User: What surface does this minibinder cover on its target, the 2-amino-4-hydroxy-6-hydroxymethyldihydropteridine pyrophosphokinase from Bacteroidota?

Target: MNEIFILLGTNLGDRFAQLSLAKQYLRSQVGKIIKTSSVYETAAWGVEDQPAFLNQVIVLHSRLSPSECLKQTQQIEQQLGRVRIKKWGERAIDIDLLYFNDEIIDLPDLKIPHPHIGERKFTLIPLAEVAPEHLHPVYKKNSVYLLNICKDSLPVTKISSDEPYRHGLDQSKHV

Starting binder: RRGESRRERRRRRRRLRIARRIFRRLNSRFDAVPDEAAARGGETEADRRETAALLEAMALVFALMQRLQ

Predicted complex (target, then binder):
Amino acid sequence: MNEIFILLGTNLGDRFAQLSLAKQYLRSQVGKIIKTSSVYETAAWGVEDQPAFLNQVIVLHSRLSPSECLKQTQQIEQQLGRVRIKKWGERAIDIDLLYFNDEIIDLPDLKIPHPHIGERKFTLIPLAEVAPEHLHPVYKKNSVYLLNICKDSLPVTKISSDEPYRHGLDQSKHV
Amino acid sequence: RRGESRRERRRRRRRLRIARRIFRRLNSRFDAVPDEAAARGGETEADRRETAALLEAMALVFALMQRLQ
């Protein structure tokens, strides 16, 4: 069994539903989800013209090889990008491979560890939540350490909702 | 939404609320299947069939939700 760390990102349409659907496709086609981070929102103003992103990290156990995992995640991105959205051509979900066990993989179409892990708080924060002790195989440091030294200034906010589509229920918690 | 009447907007929003509720129920059921299988000592073929059906239903409801927004 291989341990696979995946970052999910979405900023179009119903973002929580998109994350949920992506996870269910991953459970069906890639492997068993062992851990799921909280959902985090990146400030919308980081890139002009884009709505705020939601990010979430999941940890899976799978029998797939690194290349097989990439093939499946790309197919899932295509499947979810083809779900009818009023404006065609928009990519609905990003599914990024962060780590594959403690392996270092350097292929033209696949870089593991993901080259930007140490540079992005929207990646490090959820990683530190679900895998605080997992070492980056190049830097030999865990995500807690990498987060502490990360210079990314983009604000990352933890979303207080624990379940997708609890809009009314979340408001009623204050009654 | 250009050309949408007040009645049409009200119907669309109602359908969106219903679709979101259905999606949440499907998602909750999908999350529960592995836990119930583990409690029984493992996943069966029936569990795999239910999971596949739930995924198809979720994808269809999601497509409807996106169209209604």
């Amino acid at each position: 069994m291989n341990e696979i760390f995946i970052l999910l990102g979405t900023n179009l349409g119903d973002r929580f539903a998109q994350l949920s659907l992506a996870k269910q496709y991953l459970r069906s086609q890639v492997g068993k989800i062992i851990k799921t981070s909280s959902v985090y929102e990146t400030a919308a103003w980081g890139v002009e013209d884009q709505p705020a992103f939601l990010n979430q990290v999941i940890v899976l156990h799978s029998r797939l090889s690194p290349s097989e995992c990439l093939k499946q995640t790309q197919q899932i991105e295509q499947q979810l990008g083809r779900v009818r959205i009023k404006k065609w051509g928009e990519r609905a979900i990003d599914i990024d491979l962060l780590y594959f066990n403690d392996e270092i993989i350097d292929l033209p179409d696949l870089k593991i560890p993901h080259p930007h892990i140490g540079e992005r708080k929207f990646t490090l924060i959820p990683l530190a939540e679900v895998a605080p002790e997992h070492l980056h195989p190049v830097y030999k440091k865990n995500s807690v350490y990498l987060l502490n030294i990360c210079k990314d200034s983009l604000p990352v906010t933890k979303i207080s909702s624990d379940e997708p589509y609890r809009h009314g229920l979340d408001q009623s918690k204050h009654v | 939404r250009r050309g949408e009447s007040r009645r049409e907007r009200r119907r669309r929003r109602r359908r969106l609320r219903i679709a979101r509720r259905i999606f949440r129920r499907l998602n909750s059921r999908f999350d529960a299947v592995p836990d119930e299988a583990a409690a029984r000592g493992g996943e069966t073929e029936a569990d795999r069939r239910e999971t596949a059906a739930l995924l198809e239903a979720m994808a269809l409801v999601f497509a409807l939700m996106q169209r209604l927004q």

Reply: The binder's two helices lie across a target helix bearing Ala17, Leu21, Gln24 and Arg27, and reach the preceding loop at Gly13 and Asp14. Every structure and outcome here comes from prediction, with no binding measured.

User: With the starting design as the reference, estimate the effect of tyrosine in place of Phe23 and arginine in place of Met65. Phe23 packs against the target's Ala17, Ser20 and Tyr165, and Met65 against its Asp14.

Reply: They likely impair binding severely, leaving no reliable pose. Both make a nonpolar contact more polar, and either could be responsible.

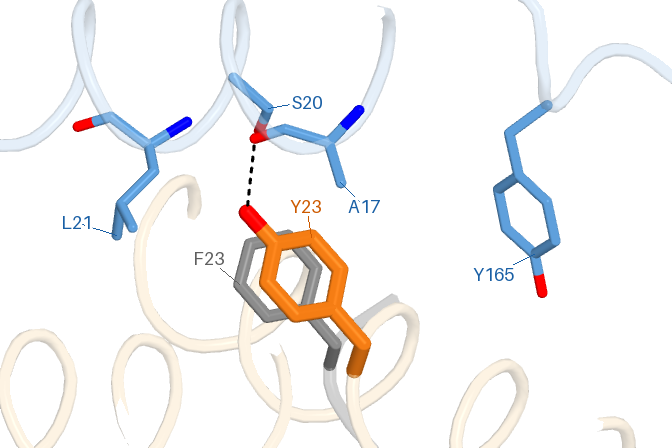
Tyrosine in place of Phe23 near the target's Ala17, Ser20, Leu21 and Tyr165, with the old side chain gray, the new one orange and target residues blue. These views use one predicted model apiece and draw its polar contacts as dashes; some don't hold up in repeat predictions, and the text doesn't count them.

User: Is my colleague right that aspartate in place of Asn27, with phenylalanine in place of Ala59, binds more poorly? Asn27 hydrogen-bonds to the target's Gln24, while Ala59 grazes its Leu21 and Tyr25.

Reply: No, predicted binding is stronger, and this variant becomes the reference. Asp27 keeps the hydrogen bond, Phe59 reaches the target's Gln79, Leu80 and Val83, and the binder's Gln66 also meets Val83. The ring plausibly covers a greasy patch beyond alanine's reach, though neither mutation is tested alone.

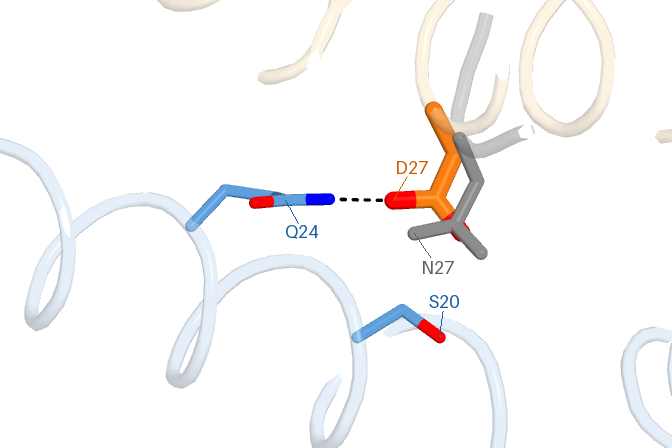
Aspartate in place of Asn27, beside the target's Ser20 and Gln24.

User: Is serine in place of Leu68 harmful or helpful? That leucine has no lasting target contact.

Reply: Very harmful, apparently: no dependable complex is predicted. Target contacts don't explain it, but leucine may stabilize the end of the binder's second helix better than serine.

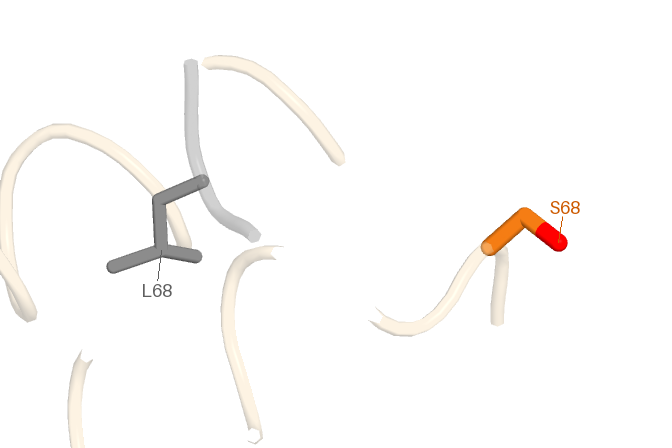
Serine in place of Leu68, overlaid on the earlier pose, with no target residue close enough to draw.

User: Good or bad for binding: phenylalanine in place of Ser28 and histidine in place of Gln69? Ser28 makes no stable contact, and Gln69 rests on the target's Gly13 and Asp14.

Reply: Very bad, by prediction, with no convincing pose. Either ring might crowd its surroundings, but the two effects can't be separated.

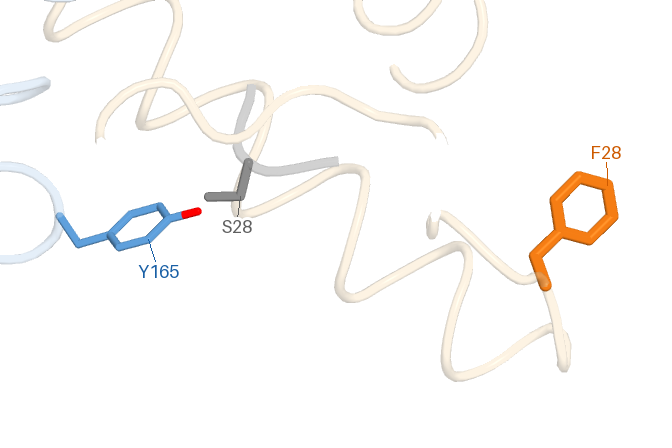
Phenylalanine in place of Ser28, overlaid on the earlier pose near the target's Tyr165.

User: Is leucine in place of Met58, with lysine in place of Arg67, a neutral change? Met58 sits against the target's Leu21 and Gln24, while Arg67 has no regular partner there.

Reply: No, it's predicted to be highly detrimental, and the pose becomes uncertain. Branched leucine may fit poorly where flexible methionine lies, although the lysine could contribute.

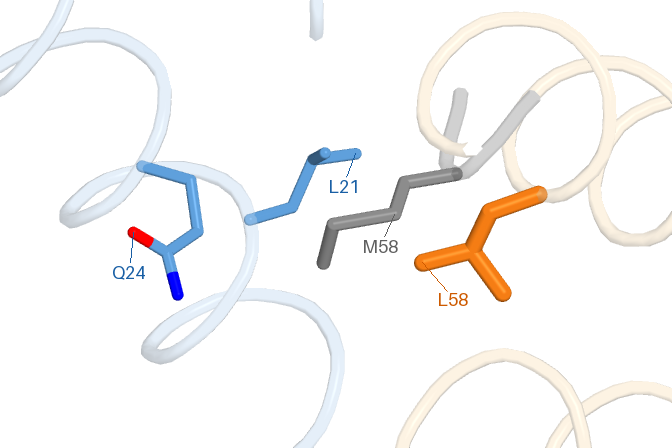
Leucine in place of Met58, overlaid on the earlier pose by the target's Leu21 and Gln24.

User: Estimate the effect of isoleucine in place of Met65 and valine in place of Gln69. Both old residues touch the target's Asp14, and Gln69 also touches Gly13.

Reply: They likely improve binding, and both enter the reference. Ile65 stays on Asp14, while Val69 touches only Gly13. The salt bridge to the target's Arg27 passes from the binder's Asp31 to its Asp35. Compact nonpolar side chains may sit better against this loop, though the credit belongs to the pair.

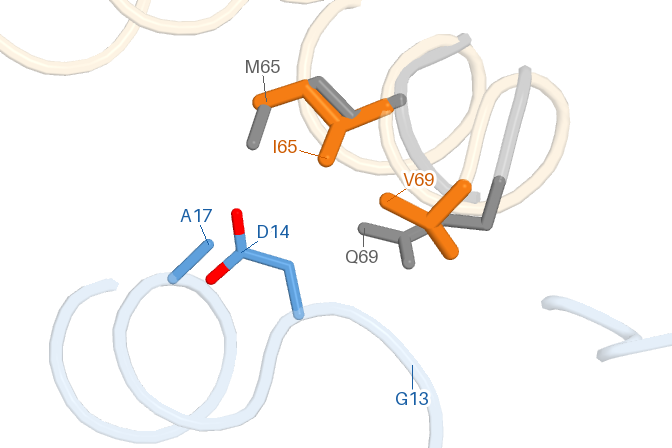
Isoleucine in place of Met65 and valine in place of Gln69, near the target's Gly13, Asp14 and Ala17.

User: My colleague thinks glutamine in place of Arg20, which forms a salt bridge with the target's Asp14, weakens binding. Is that true?

Reply: No, predicted binding is comparable, and the reference stands. Gln20 hydrogen-bonds to Asp14, suggesting that a neutral donor can substitute for the charge.

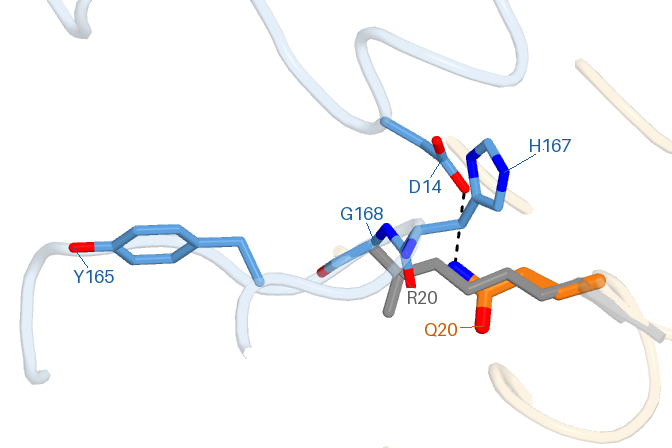
Glutamine in place of Arg20, with the target's Asp14, Tyr165, His167 and Gly168.

User: Is it harmful or helpful to combine glutamine in place of Arg20 with leucine in place of Phe62? That ring contacts the target's Ala17, Gln18, Leu21 and Val83.

Reply: Neither, the prediction suggests, so the reference is unchanged. Gln20 bonds to the target's Asp14 and Tyr165 backbone. Leu62 keeps the ring's contacts except Val83, the binder's Phe59 gains Leu21, and its Asp35 loses the salt bridge. A smaller hydrophobic residue seems adequate here.

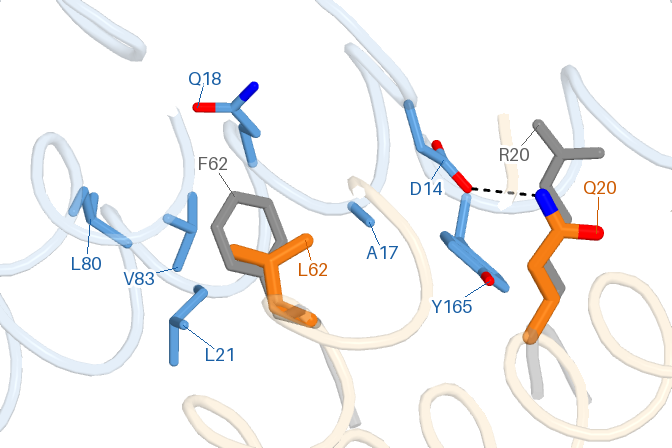
Leucine in place of Phe62 and glutamine in place of Arg20, with target residues including Asp14, Ala17, Gln18, Leu21 and Val83.

User: Good or bad: serine in place of Thr51 and lysine in place of Val69? Thr51 brushes the target's Ser28, and Val69 lies against its Gly13.

Reply: Bad for predicted binding, so neither is kept. Ser51 has no persistent contact, while Lys69 touches the target's Gly13 and Asp14 without a salt bridge. Lysine may bring a charge to the interface without pairing it, but the serine could also matter.

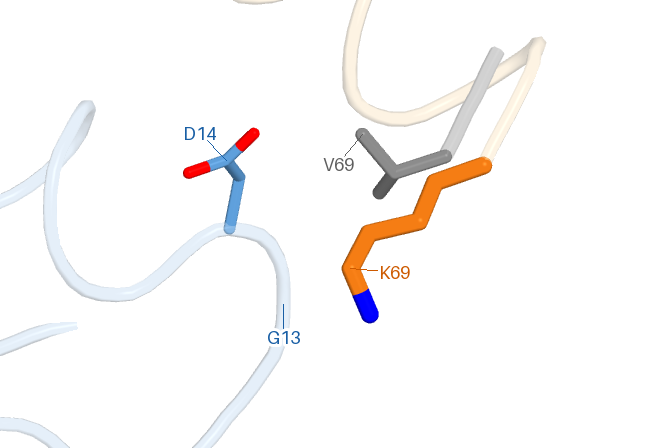
Lysine in place of Val69, beside the target's Gly13 and Asp14.

User: Is threonine in place of Arg24, with valine in place of Met58, neutral? Arg24 lacks a firm contact in this reference, and Met58 meets the target's Leu21 and Gln24.

Reply: No, it's computed to be very detrimental, with no trustworthy pose. Both new residues branch near the backbone, which helices tend to disfavor. Replacing Met58 again accompanies a large loss, though again alongside another mutation.

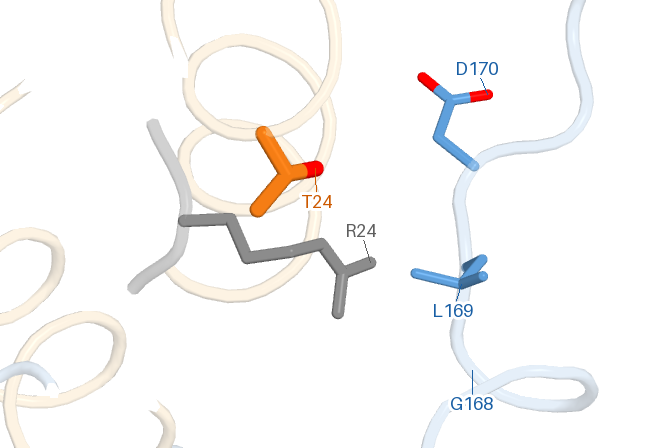
Threonine in place of Arg24, overlaid on the earlier pose near the target's Gly168, Leu169 and Asp170.

User: Estimate the effect of proline in place of Glu56 and alanine in place of Phe59. Glu56 has no consistent contact, while Phe59 covers the target's Gln79, Leu80 and Val83.

Reply: They likely impair binding. Pro56 finds no partner and Ala59 only skims the target's Leu21 and Tyr25, although the binder's Phe30, Asp31 and Val33 gain contacts at the target's Gln24 or Arg27. The loss could reflect the missing ring, proline disrupting the helix, or both.

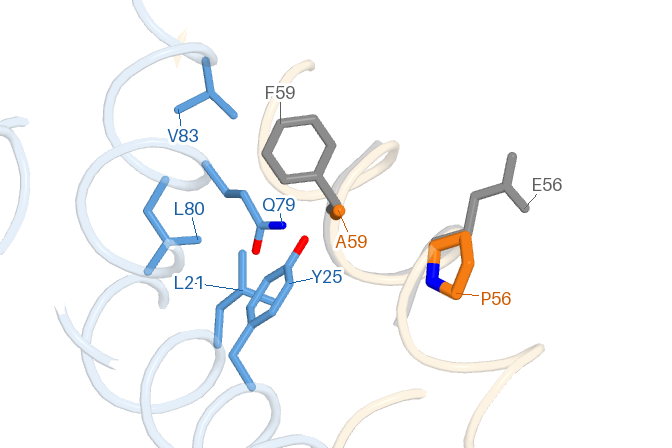
Alanine in place of Phe59 and proline in place of Glu56, with the target's Leu21, Tyr25, Gln79, Leu80 and Val83.

User: Leu55 packs against the target's Gln24 and Tyr25. My colleague expects poorer binding with serine in place of Leu55. Do you agree?

Reply: Yes, predicted binding is far poorer. Ser55 retains only Tyr25, and a regained salt bridge from the binder's Asp31 to the target's Arg27 doesn't compensate. This single mutation suggests that leucine's nonpolar bulk matters.

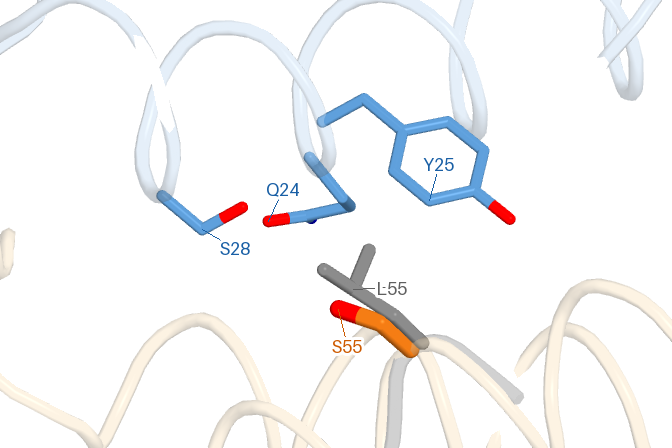
Serine in place of Leu55, near the target's Gln24, Tyr25 and Ser28.

User: Is serine in place of Ala39, which just grazes the target's Arg63, harmful or helpful?

Reply: Neither, apparently, in the prediction, and the reference stays. Ser39 makes no lasting contact, so this position probably contributes little.

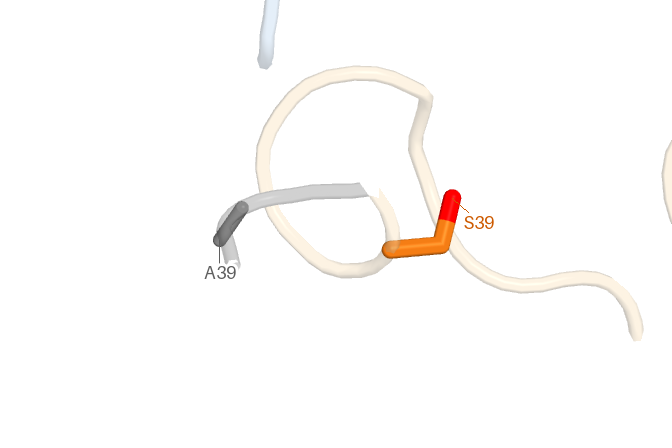
Serine in place of Ala39, with the old binder overlaid on the new pose and no target residue near enough to draw.

User: Good or bad: methionine in place of Pro34, which has no settled target contact?

Reply: Good for predicted binding, making this the reference. Met34 and the binder's Phe30 now pack against the target's Arg27. The binder's Asp31 forms a salt bridge with that arginine and a hydrogen bond with the target's Gln24, while its Asp35 leaves the target's Lys32. Methionine can lie along arginine's nonpolar stem, and removing proline may also steady the first helix.

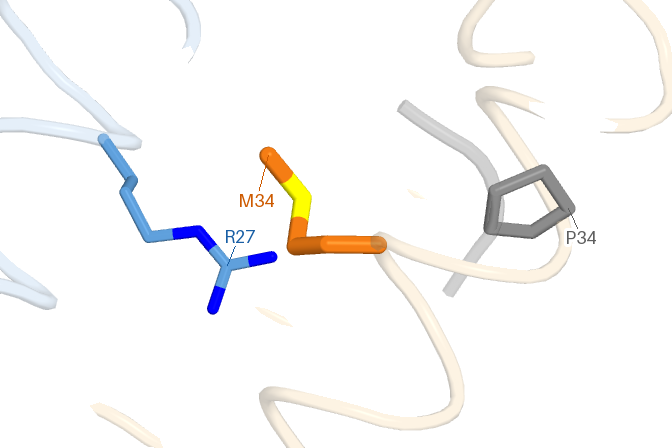
Methionine in place of Pro34, beside the target's Arg27.

User: Is phenylalanine in place of Arg20 neutral? The arginine pairs with the target's Asp14 and now also touches its Leu169.

Reply: No, it's predicted to be detrimental. Phe20 rests against the target's Asp14, Gly168 and Gln171, and the binder's Ile65 loses Asp14. Unlike arginine or glutamine, the ring cannot donate a hydrogen bond to the carboxylate, which probably explains the difference.

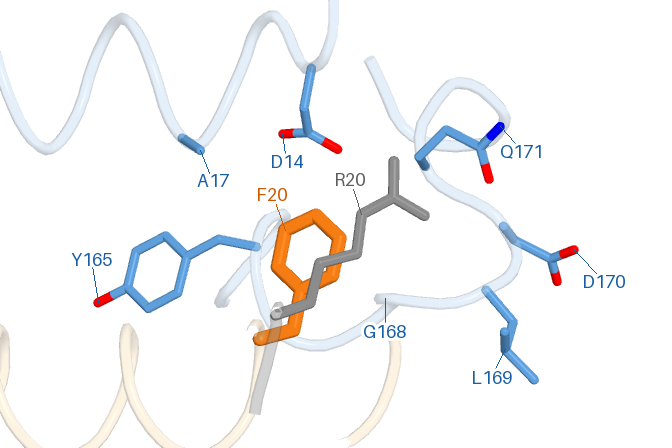
Phenylalanine in place of Arg20, among target residues including Asp14, Gly168, Leu169 and Gln171.

User: Estimate the effect of tyrosine in place of Phe23 and methionine in place of Gln66. Phe23 contacts the target's Ala17, Ser20 and Leu21. Gln66 touches its Gly13 and Val83 and hydrogen-bonds to its Asp14 backbone.

Reply: They likely impair binding. Tyr23 hydrogen-bonds to Ser20 and the backbone of Ala17 and Leu21, but packs only against Ala17. Met66 touches Gly13, Asp14 and Val83 without the hydrogen bond. The binder's Arg20 and Phe59 also lose the target's Leu169 and Leu80, respectively. The new polar contacts may not repay the lost packing and backbone bond.

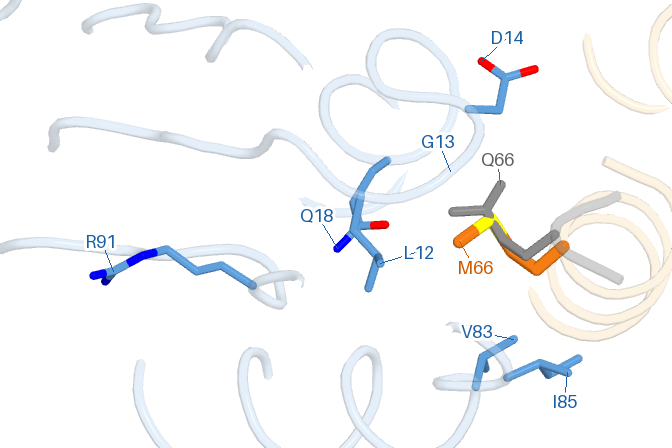
Methionine in place of Gln66, with target residues including Gly13, Asp14 and Val83.

User: Is my colleague right to expect weaker binding from glutamine in place of Leu55 and tyrosine in place of Ala63? Leu55 lies on the target's Gln24 and Tyr25, and Ala63 on its Val83.

Reply: Yes, the prediction agrees. Gln55 keeps Tyr25 and hydrogen-bonds to the target's Ser28, while Tyr63 still touches just Val83. Like serine, glutamine loses the Gln24 contact, which may be the cost, though the tyrosine could share the blame.

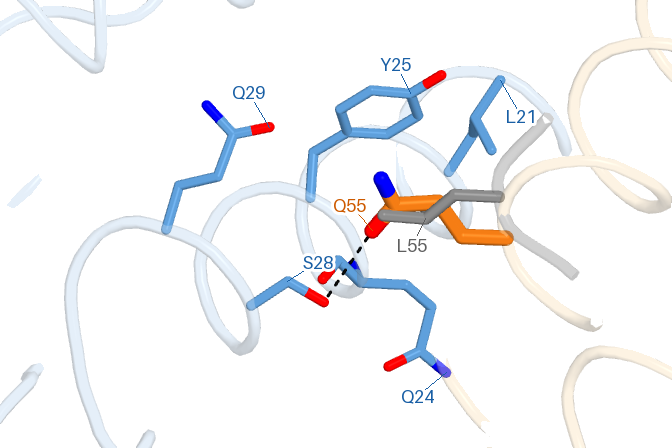
Glutamine in place of Leu55, with the target's Leu21, Gln24, Tyr25, Ser28 and Gln29.

User: Which design comes out best overall?

Reply: The reference carrying Asp27, Met34, Phe59, Ile65 and Val69. It has a confidently modelled interface and is predicted to bind far better than the starting design.

Final binder: RRGESRRERRRRRRRLRIARRIFRRLDSRFDAVMDEAAARGGETEADRRETAALLEAMFLVFALIQRLV

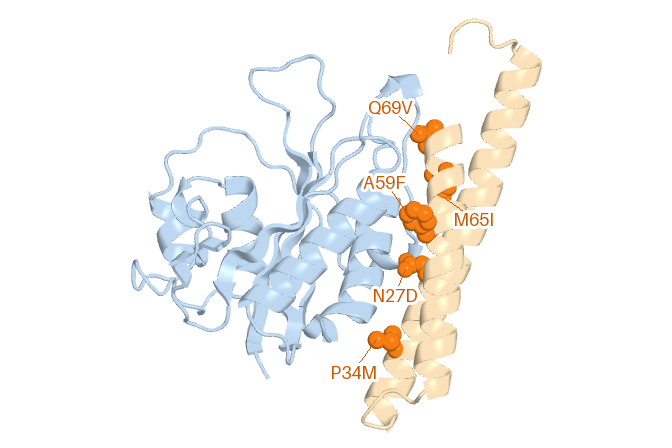
The final complex, with the target pale blue, the binder pale orange and side chains that differ from the start as orange spheres.

User: What does this target want from a binder?

Reply: The predictions favor nonpolar packing along the target's helix from Ala17 to Tyr25, supplied by the binder's Phe23, Leu55, Met58 and Phe62, with leucine apparently acceptable at 62. The binder's Phe59 extends that packing to the target's Leu80 and Val83.

At one end, the target's Asp14 favors a hydrogen-bond donor at binder position 20, either arginine or glutamine. The binder's Gln66 bonds to that loop's backbone, with compact Ile65 and Val69 alongside. At the other end, the binder's Phe30 and Met34 lie against the target's Arg27 while its Asp31 pairs with the charge, and its Asp27 and Asp31 both bond to the target's Gln24.

In the binder, the predictions argue against polar residues at 55, phenylalanine at 20, proline at 34, and serine at 68, even though Leu68 has no lasting target contact. Tyrosine at 23 and branched replacements for Met58 also look unfavorable, but that evidence comes only from paired mutations.